# Reading a Minibinder Interface, Mutant by Mutant

The target is a polyketide cyclase/dehydrase/lipid transport protein from Rhodobacterales.

Target sequence: MPTELTVSAHYSRSADAVFADAICFAAMAEATRGVAVYKDMPQGSMEEGRTYTLNVTVWGIMRNPNYQVHVERVDPVARTAQSREFGWMIRQWDHTLTVTPDGEGCVWTDRIVIDCSWATGYMSWVAKVLYRTRHRNRQGQDINAHLRRV

Starting binder: MTRDERIARARRRFDENVRRGPPDAPPSPQYKADLYADFFAFVLAENPIDDEARVERAAELILDQVADDDTSDDELARRKRRLLAALRERLR

A model of the two together, with the target as the first chain:
């Protein structure tokens, strides 16, 4: 019933710097520019054992006013963060991100276990788009290049 | 049509697409348009929006964000036309 999705992206910055940004709420909000809008984003960084409530609208049409993120693990040595996420139609959304050194840069890998009942296929596709697009933003790519051509 | 009826229809169409899978590999442009349109119809049934411009903009954002960097403007225009036609059919 649950499915697993993996998304990876390479960064030319150090693994420590990339991991610090990965758990920073302000950096997350910036990474979703053009994809989602957050209201009243928490300050600081994810802390192990904390539950955060996010108010997010995706693509201007998918409202998630009480999206919850429970942070199970933040390990700066392993550069791994683990969360359980809850919200609209989600039965299971277990997200593990890991940032691994790779030469002079690093690889950020998101692994997500998803169960949204009958909508698991939709939400797996949504997750793939969201995680990939956020990586493109963080990498300085123009995720809306075709729309800017008038 | 009621909200619940729209949700049930969107679920049935999505389940049919998942069970059937793409008839060809790689999936046809029409199969992809139908799948995206089922997603949009589901979202709109859950969160009604009476602003057609917002819905069209969301479709454009998604199609641009899923496109490979080398996808031409002509190809994106074709994808947008297919998606919006499939969506309009589902919202009737």
């Amino acid at each position: 019933m649950p499915t697993e999705l993996t998304v990876s992206a390479h960064y030319s910055r150090s693994a420590d710097a990339v991991f610090a940004d990965a758990i920073c709420f302000a950096a997350m909000a910036e990474a979703t520019r053009g994809v989602a809008v957050y209201k009243d984003m928490p300050q600081g960084s994810m802390e192990e054992g904390r539950t955060y409530t996010l108010n997010v609208t995706v693509w201007g049409i998918m409202r998630n006013p009480n999206y919850q993120v429970h942070v199970e693990r933040v390990d700066p040595v392993a550069r791994t963060a683990q969360s359980r996420e809850f919200g609209w139609m989600i039965r299971q959304w277990d997200h593990t991100l890991t940032v691994t050194p790779d030469g002079e840069g690093c690889v950020w890998t998101d692994r997500i276990v998803i169960d949204c009942s009958w909508a698991t296929g939709y939400m797996s596709w949504v997750a793939k788009v969201l995680y990939r697009t956020r990586h493109r933003n963080r990498q300085g790519q123009d995720i809306n290049a075709h729309l800017r051509r008038v | 049509m009621t909200r619940d009826e729209r949700i049930a229809r969107a679920r049935r169409r999505f389940d049919e697409n998942v069970r059937r899978g793409p008839p060809d590999a790689p999936p046809s442009p029409q199969y992809k348009a139908d799948l995206y349109a089922d997603f949009f119809a589901f979202v709109l049934a859950e969160n009604p929006i009476d602003d057609e411009a917002r819905v069209e903009r969301a479709a454009e954002l998604i199609l641009d964000q899923v496109a490979d960097d080398d996808t031409s403007d002509d190809e994106l225009a074709r994808r947008k036309r297919r998606l919006l036609a499939a969506l309009r059919e589902r919202l009737r």

Every structure and outcome here comes from computation, and none from an experiment.

## 1. Mutant T71V

Problem: The starting binder is our parent sequence until a mutant improves on it. What does the loop replacement T71V do?

Solution: It is predicted to destabilize the complex. T71 hydrogen-bonds through its backbone to target H146, whereas valine makes no lasting contact. Binder D64 also loses its hydrogen bonds to H146, suggesting a local rearrangement.

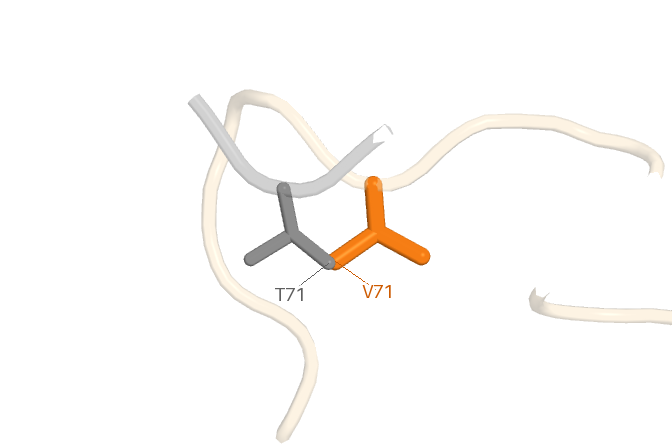
T71V, with the old side chain gray and the new orange; target residues, otherwise blue, are too distant to draw. Each close-up shows one of several predicted models, with close polar atoms joined by dashes; some don't hold up in repeat predictions, and the text doesn't count them.

## 2. Mutant Y36P/F40S

Problem: How does binder helix 2 respond to Y36P with F40S?

Solution: The pair is predicted to be strongly deleterious. The original rings rest against target W125 and I61, respectively, and the mutant cannot be placed reliably. Lost packing or a proline-distorted helix could be responsible.

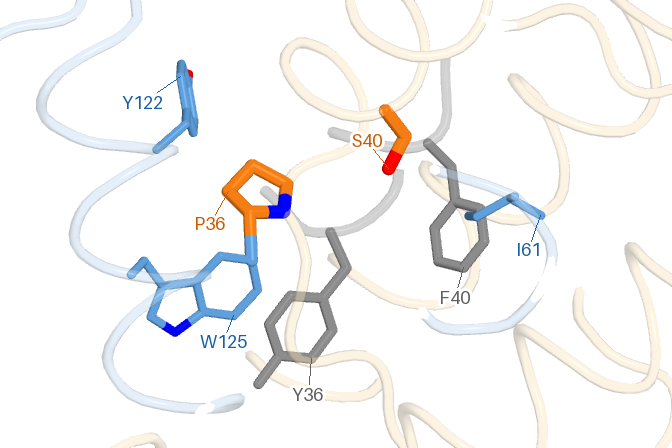
Y36P and F40S with target I61, Y122 and W125.

## 3. Mutant F39M/D64E

Problem: What follows from F39M in helix 2 and D64E in helix 3?

Solution: Together they are predicted to destabilize the complex. F39 touches target M62, Y122 and V126, while methionine retains only Y122. Glutamate loses D64's contacts with target N144, H146 and L147. Either loss could matter.

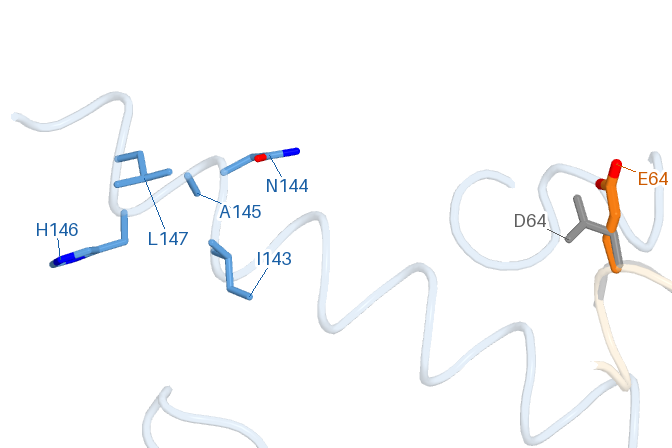
D64E with target I143 through L147.

## 4. Mutant E46D/R54Y

Problem: What about E46D in helix 2 with R54Y in helix 3?

Solution: Severe destabilization is predicted, with no dependable arrangement of the chains. E46 lies against target W88, and R54 hydrogen-bonds to the backbone of target G60. Aspartate may fall short, or tyrosine may miss that bond.

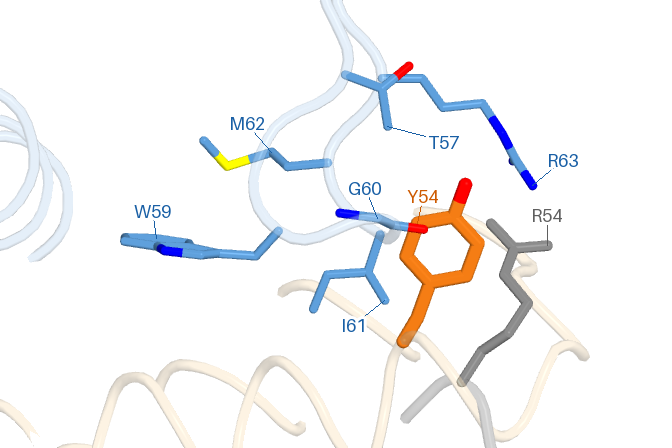
R54Y overlaid on the parent's pose, near target G60 and R63.

## 5. Mutant N47D

Problem: N47D turns an amide in helix 2 into an acid. Does it matter?

Solution: It is predicted to be highly deleterious, leaving the binder's position uncertain. N47 only grazes target I61, R63 and W88, so contacts explain little. Perhaps the site needs asparagine's hydrogen-bond donor, which aspartate lacks.

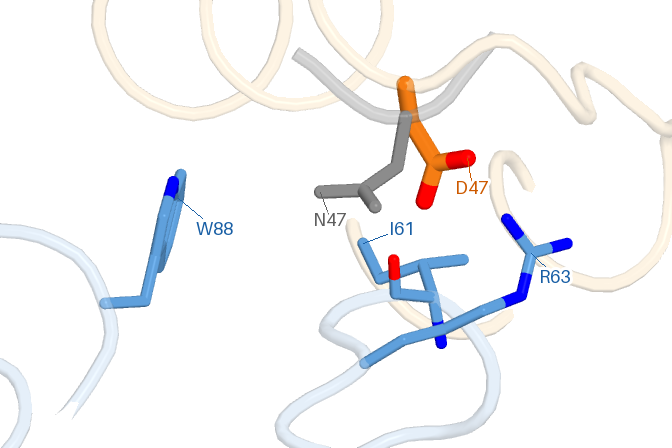
N47D overlaid on the parent's pose, near target I61, R63 and W88.

## 6. Mutant A58V

Problem: What happens when A58V adds two methyl groups to helix 3?

Solution: The complex is predicted to be greatly destabilized, and no trustworthy placement emerges. A58 nestles against target W59 and I61, probably leaving too little room for a branched side chain.

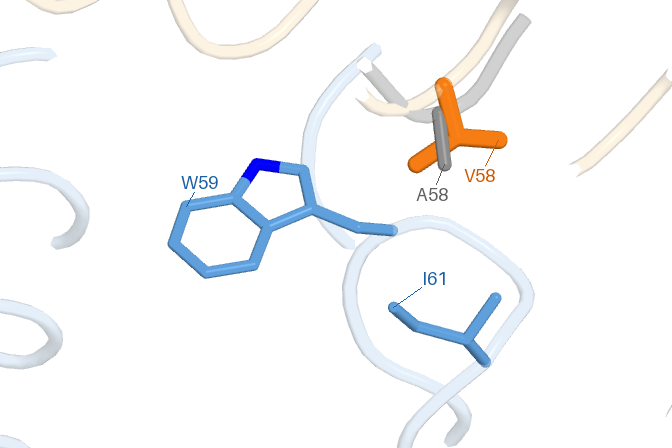
A58V with target W59 and I61.

## 7. Mutant A67G

Problem: How does the loop replacement A67G fare?

Solution: It is predicted to be deleterious. Both residues merely brush target R136, but binder E60 and L61 lose target L147, and binder I62 loses target W125. Glycine's flexibility may loosen the preceding helix.

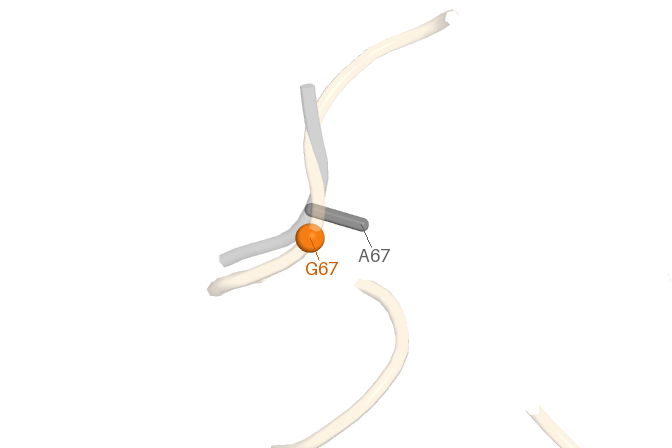
A67G, with no target residue near enough to draw.

## 8. Mutant R11L

Problem: R11L removes a charge from helix 1. What do you expect?

Solution: The prediction is strongly deleterious, with the docking unresolved. R11 lies against target W118. Arginine can offer an aromatic ring both long reach and a positive charge, and leucine may fail for want of either.

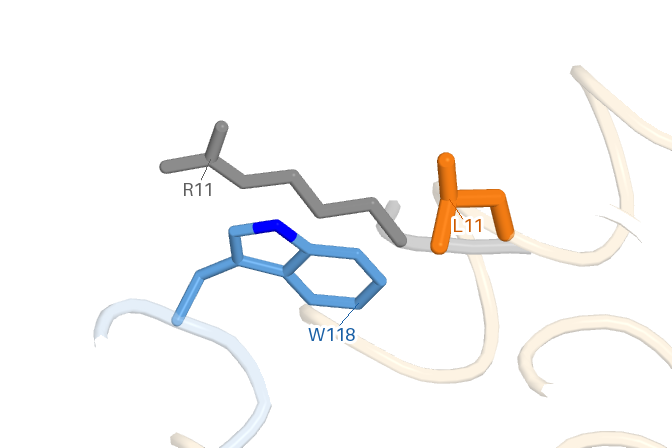
R11L overlaid on the parent's pose, near target W118.

## 9. Mutant R54F

Problem: What does R54F do on its own in helix 3?

Solution: It is predicted to destabilize the complex severely, leaving no reliable geometry. Phenylalanine cannot supply arginine's hydrogen bond to target G60. That bond may outweigh any repulsion from nearby target R63, consistent with the mutant containing R54Y.

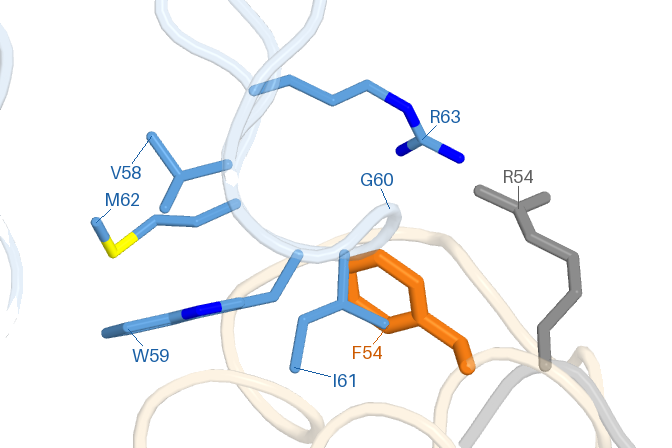
R54F overlaid on the parent's pose, near target G60 and R63.

## 10. Mutant Q65H

Problem: Q65H exchanges polar residues in helix 3. What results?

Solution: A large destabilization is predicted, and the binding mode becomes uncertain. Q65 hydrogen-bonds to target G34, W59 and R136, the last through its own backbone, and touches T133 and I143. A rigid histidine ring probably cannot reproduce this network.

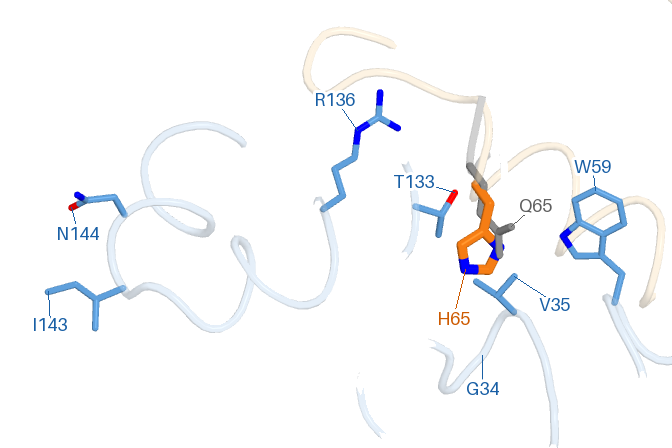
Q65H with target G34, W59, T133 and R136.

## 11. Mutant F40Q

Problem: How does helix 2 take F40Q?

Solution: This replacement is predicted to be very deleterious, yielding no convincing placement. F40 covers target I61. Both glutamine and the earlier serine are polar, suggesting that this contact needs a hydrophobic partner.

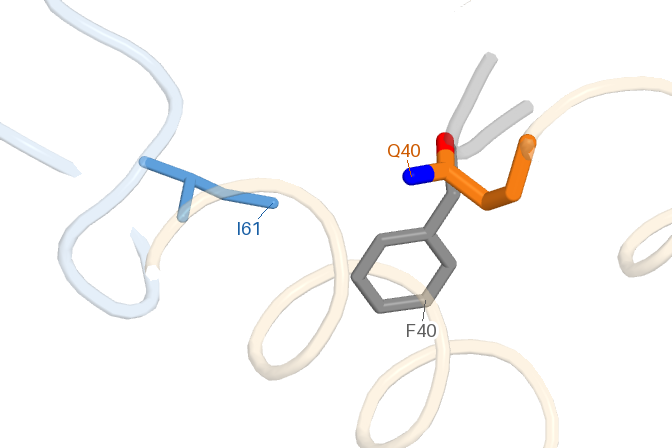
F40Q overlaid on the parent's pose, near target I61.

## 12. Mutant F14L/D64R

Problem: What comes of pairing F14L in helix 1 with D64R in helix 3?

Solution: The pair is predicted to stabilize the complex, and both enter the parent sequence. Leucine keeps F14's contact with target Y122 and adds W118. Arginine gives up target N144, H146 and L147, while binder D73 loses its salt bridge to target R149 and binder L76 leaves H146. Those contacts appear dispensable here, though neither replacement can be credited alone.

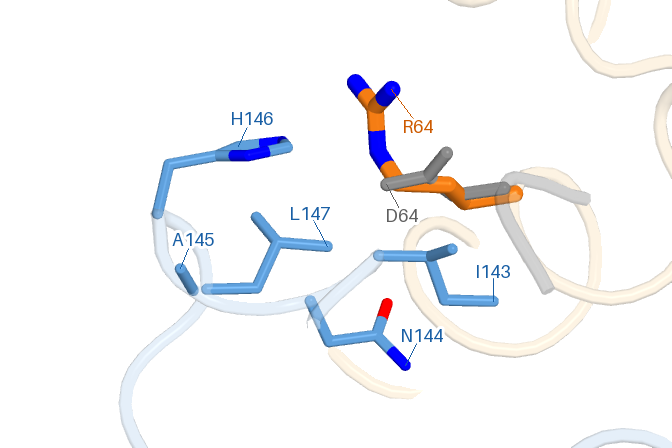
D64R with target I143 through L147.

## 13. Mutant I62V

Problem: I62V trims one carbon from helix 3. What changes?

Solution: It is predicted to be beneficial and joins the parent sequence. Valine touches target W59 and W125, as isoleucine does, while binder F39 loses target M62. These contacts do not explain the gain.

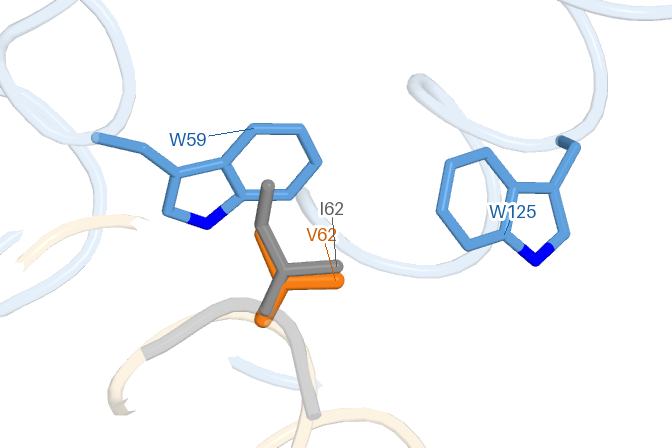
I62V with target W59 and W125.

## 14. Mutant V55Y/V62D

Problem: What if helix 3 receives both V55Y and V62D?

Solution: They are predicted to destabilize the complex greatly, with no credible docking. V55 skims target I61, and V62 meets target W59 and W125. Tyrosine may crowd the first site, or aspartate may bury a charge at the second.

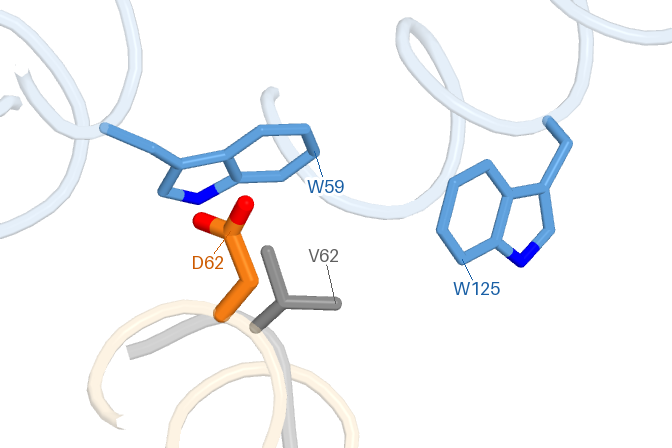
V62D overlaid on the parent's pose, near target W59 and W125.

## 15. Mutant V66S

Problem: What does V66S do at the end of helix 3?

Solution: It is predicted to be neutral, so the parent sequence keeps valine. Serine retains target W125 and adds a backbone hydrogen bond to target R132, while binder F39 loses W125. Gain and loss may cancel.

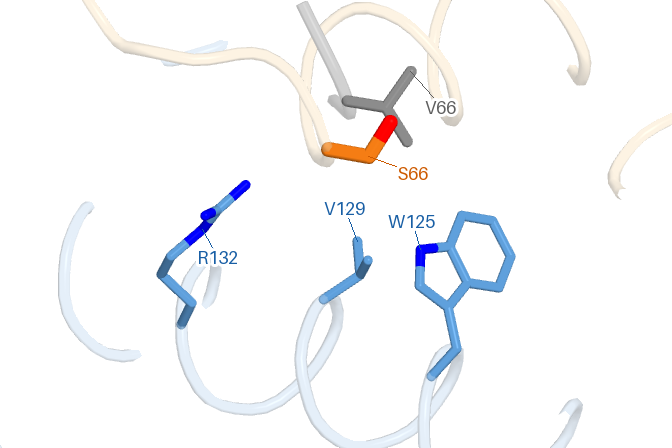
V66S with target W125, V129 and R132.

## 16. Mutant P48E

Problem: P48E alters the loop after helix 2. What is the effect?

Solution: It is predicted to stabilize the complex greatly and is carried forward. Neither residue steadily contacts the target, but binder N47 gains hydrogen bonds to target I61 and R63, and binder F39 regains target M62. Removing proline may let the neighboring backbone settle closer.

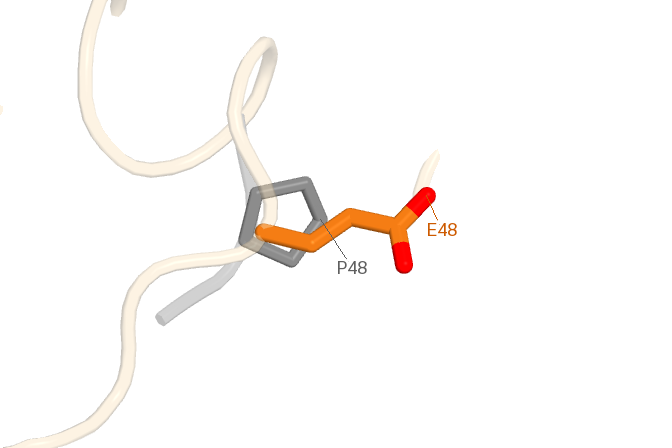
P48E, with no target residue within drawing range.

## 17. Mutant Y36N

Problem: How does Y36N in helix 2 compare with the parent sequence?

Solution: It is predicted to be strongly deleterious. Tyrosine's packing against target W125 gives way to a hydrogen bond with target Y122. Binder L35 and F39 gain contacts, but binder L14 and N17 lose Y122. The ring seems important, consistent with the mutant containing Y36P.

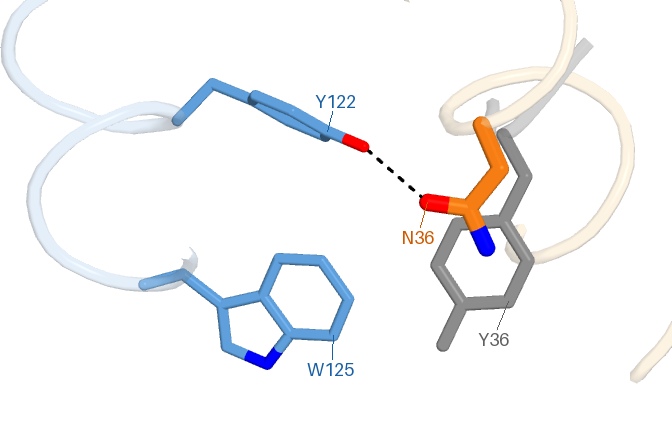
Y36N with target Y122 and W125.

## 18. Mutant F39M

Problem: What does F39M in helix 2 do as a single replacement?

Solution: It is predicted to destabilize the complex sharply. Of F39's target partners M62, Y122, W125 and V126, methionine keeps only Y122. The binder shifts, and its L14 and N17 lose hydrogen bonds to Y122. The broad, rigid ring probably anchors this patch.

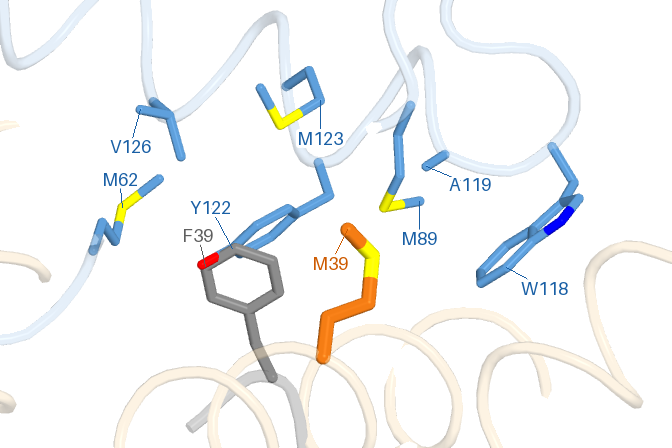
F39M with target M62, Y122 and V126.

## What the predictions favor

The best design carries F14L, P48E, I62V and D64R, and is predicted to form a far more stable complex than the starting binder.

Final binder: MTRDERIARARRRLDENVRRGPPDAPPSPQYKADLYADFFAFVLAENEIDDEARVERAAELVLRQVADDDTSDDELARRKRRLLAALRERLR

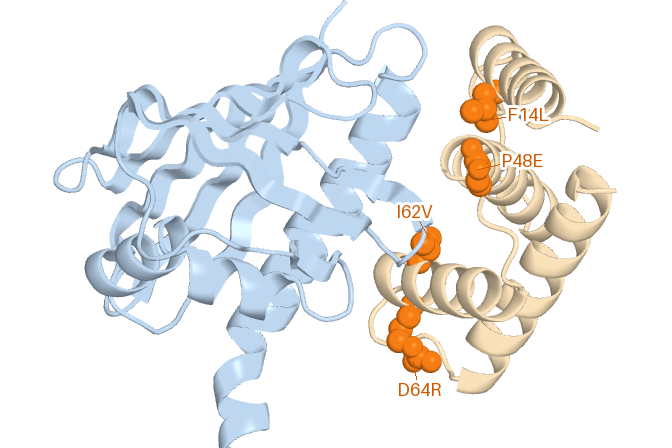
The final complex, with the target pale blue, the binder pale orange and the replaced side chains as orange spheres.

The predictions favor a hydrophobic binder face over target W59, I61, M62, W118, Y122 and W125. On the binder, that means aromatic rings at 36, 39 and 40, a small alanine at 58 and a compact valine at 62. Leucine at 14 and arginine at 64 are supported only as a pair.

Around this face, they favor specific polar binder residues: R11 against target W118, N47 and R54 bonding to the target backbone around G60 and I61, and Q65 reaching target G34 and W59. Glutamate is preferred to proline at binder position 48, apparently for indirect reasons. The replacements to avoid are those that remove the aromatic anchors, enlarge position 58, put an acid at 47, or disturb the polar side chains at 11, 54 and 65.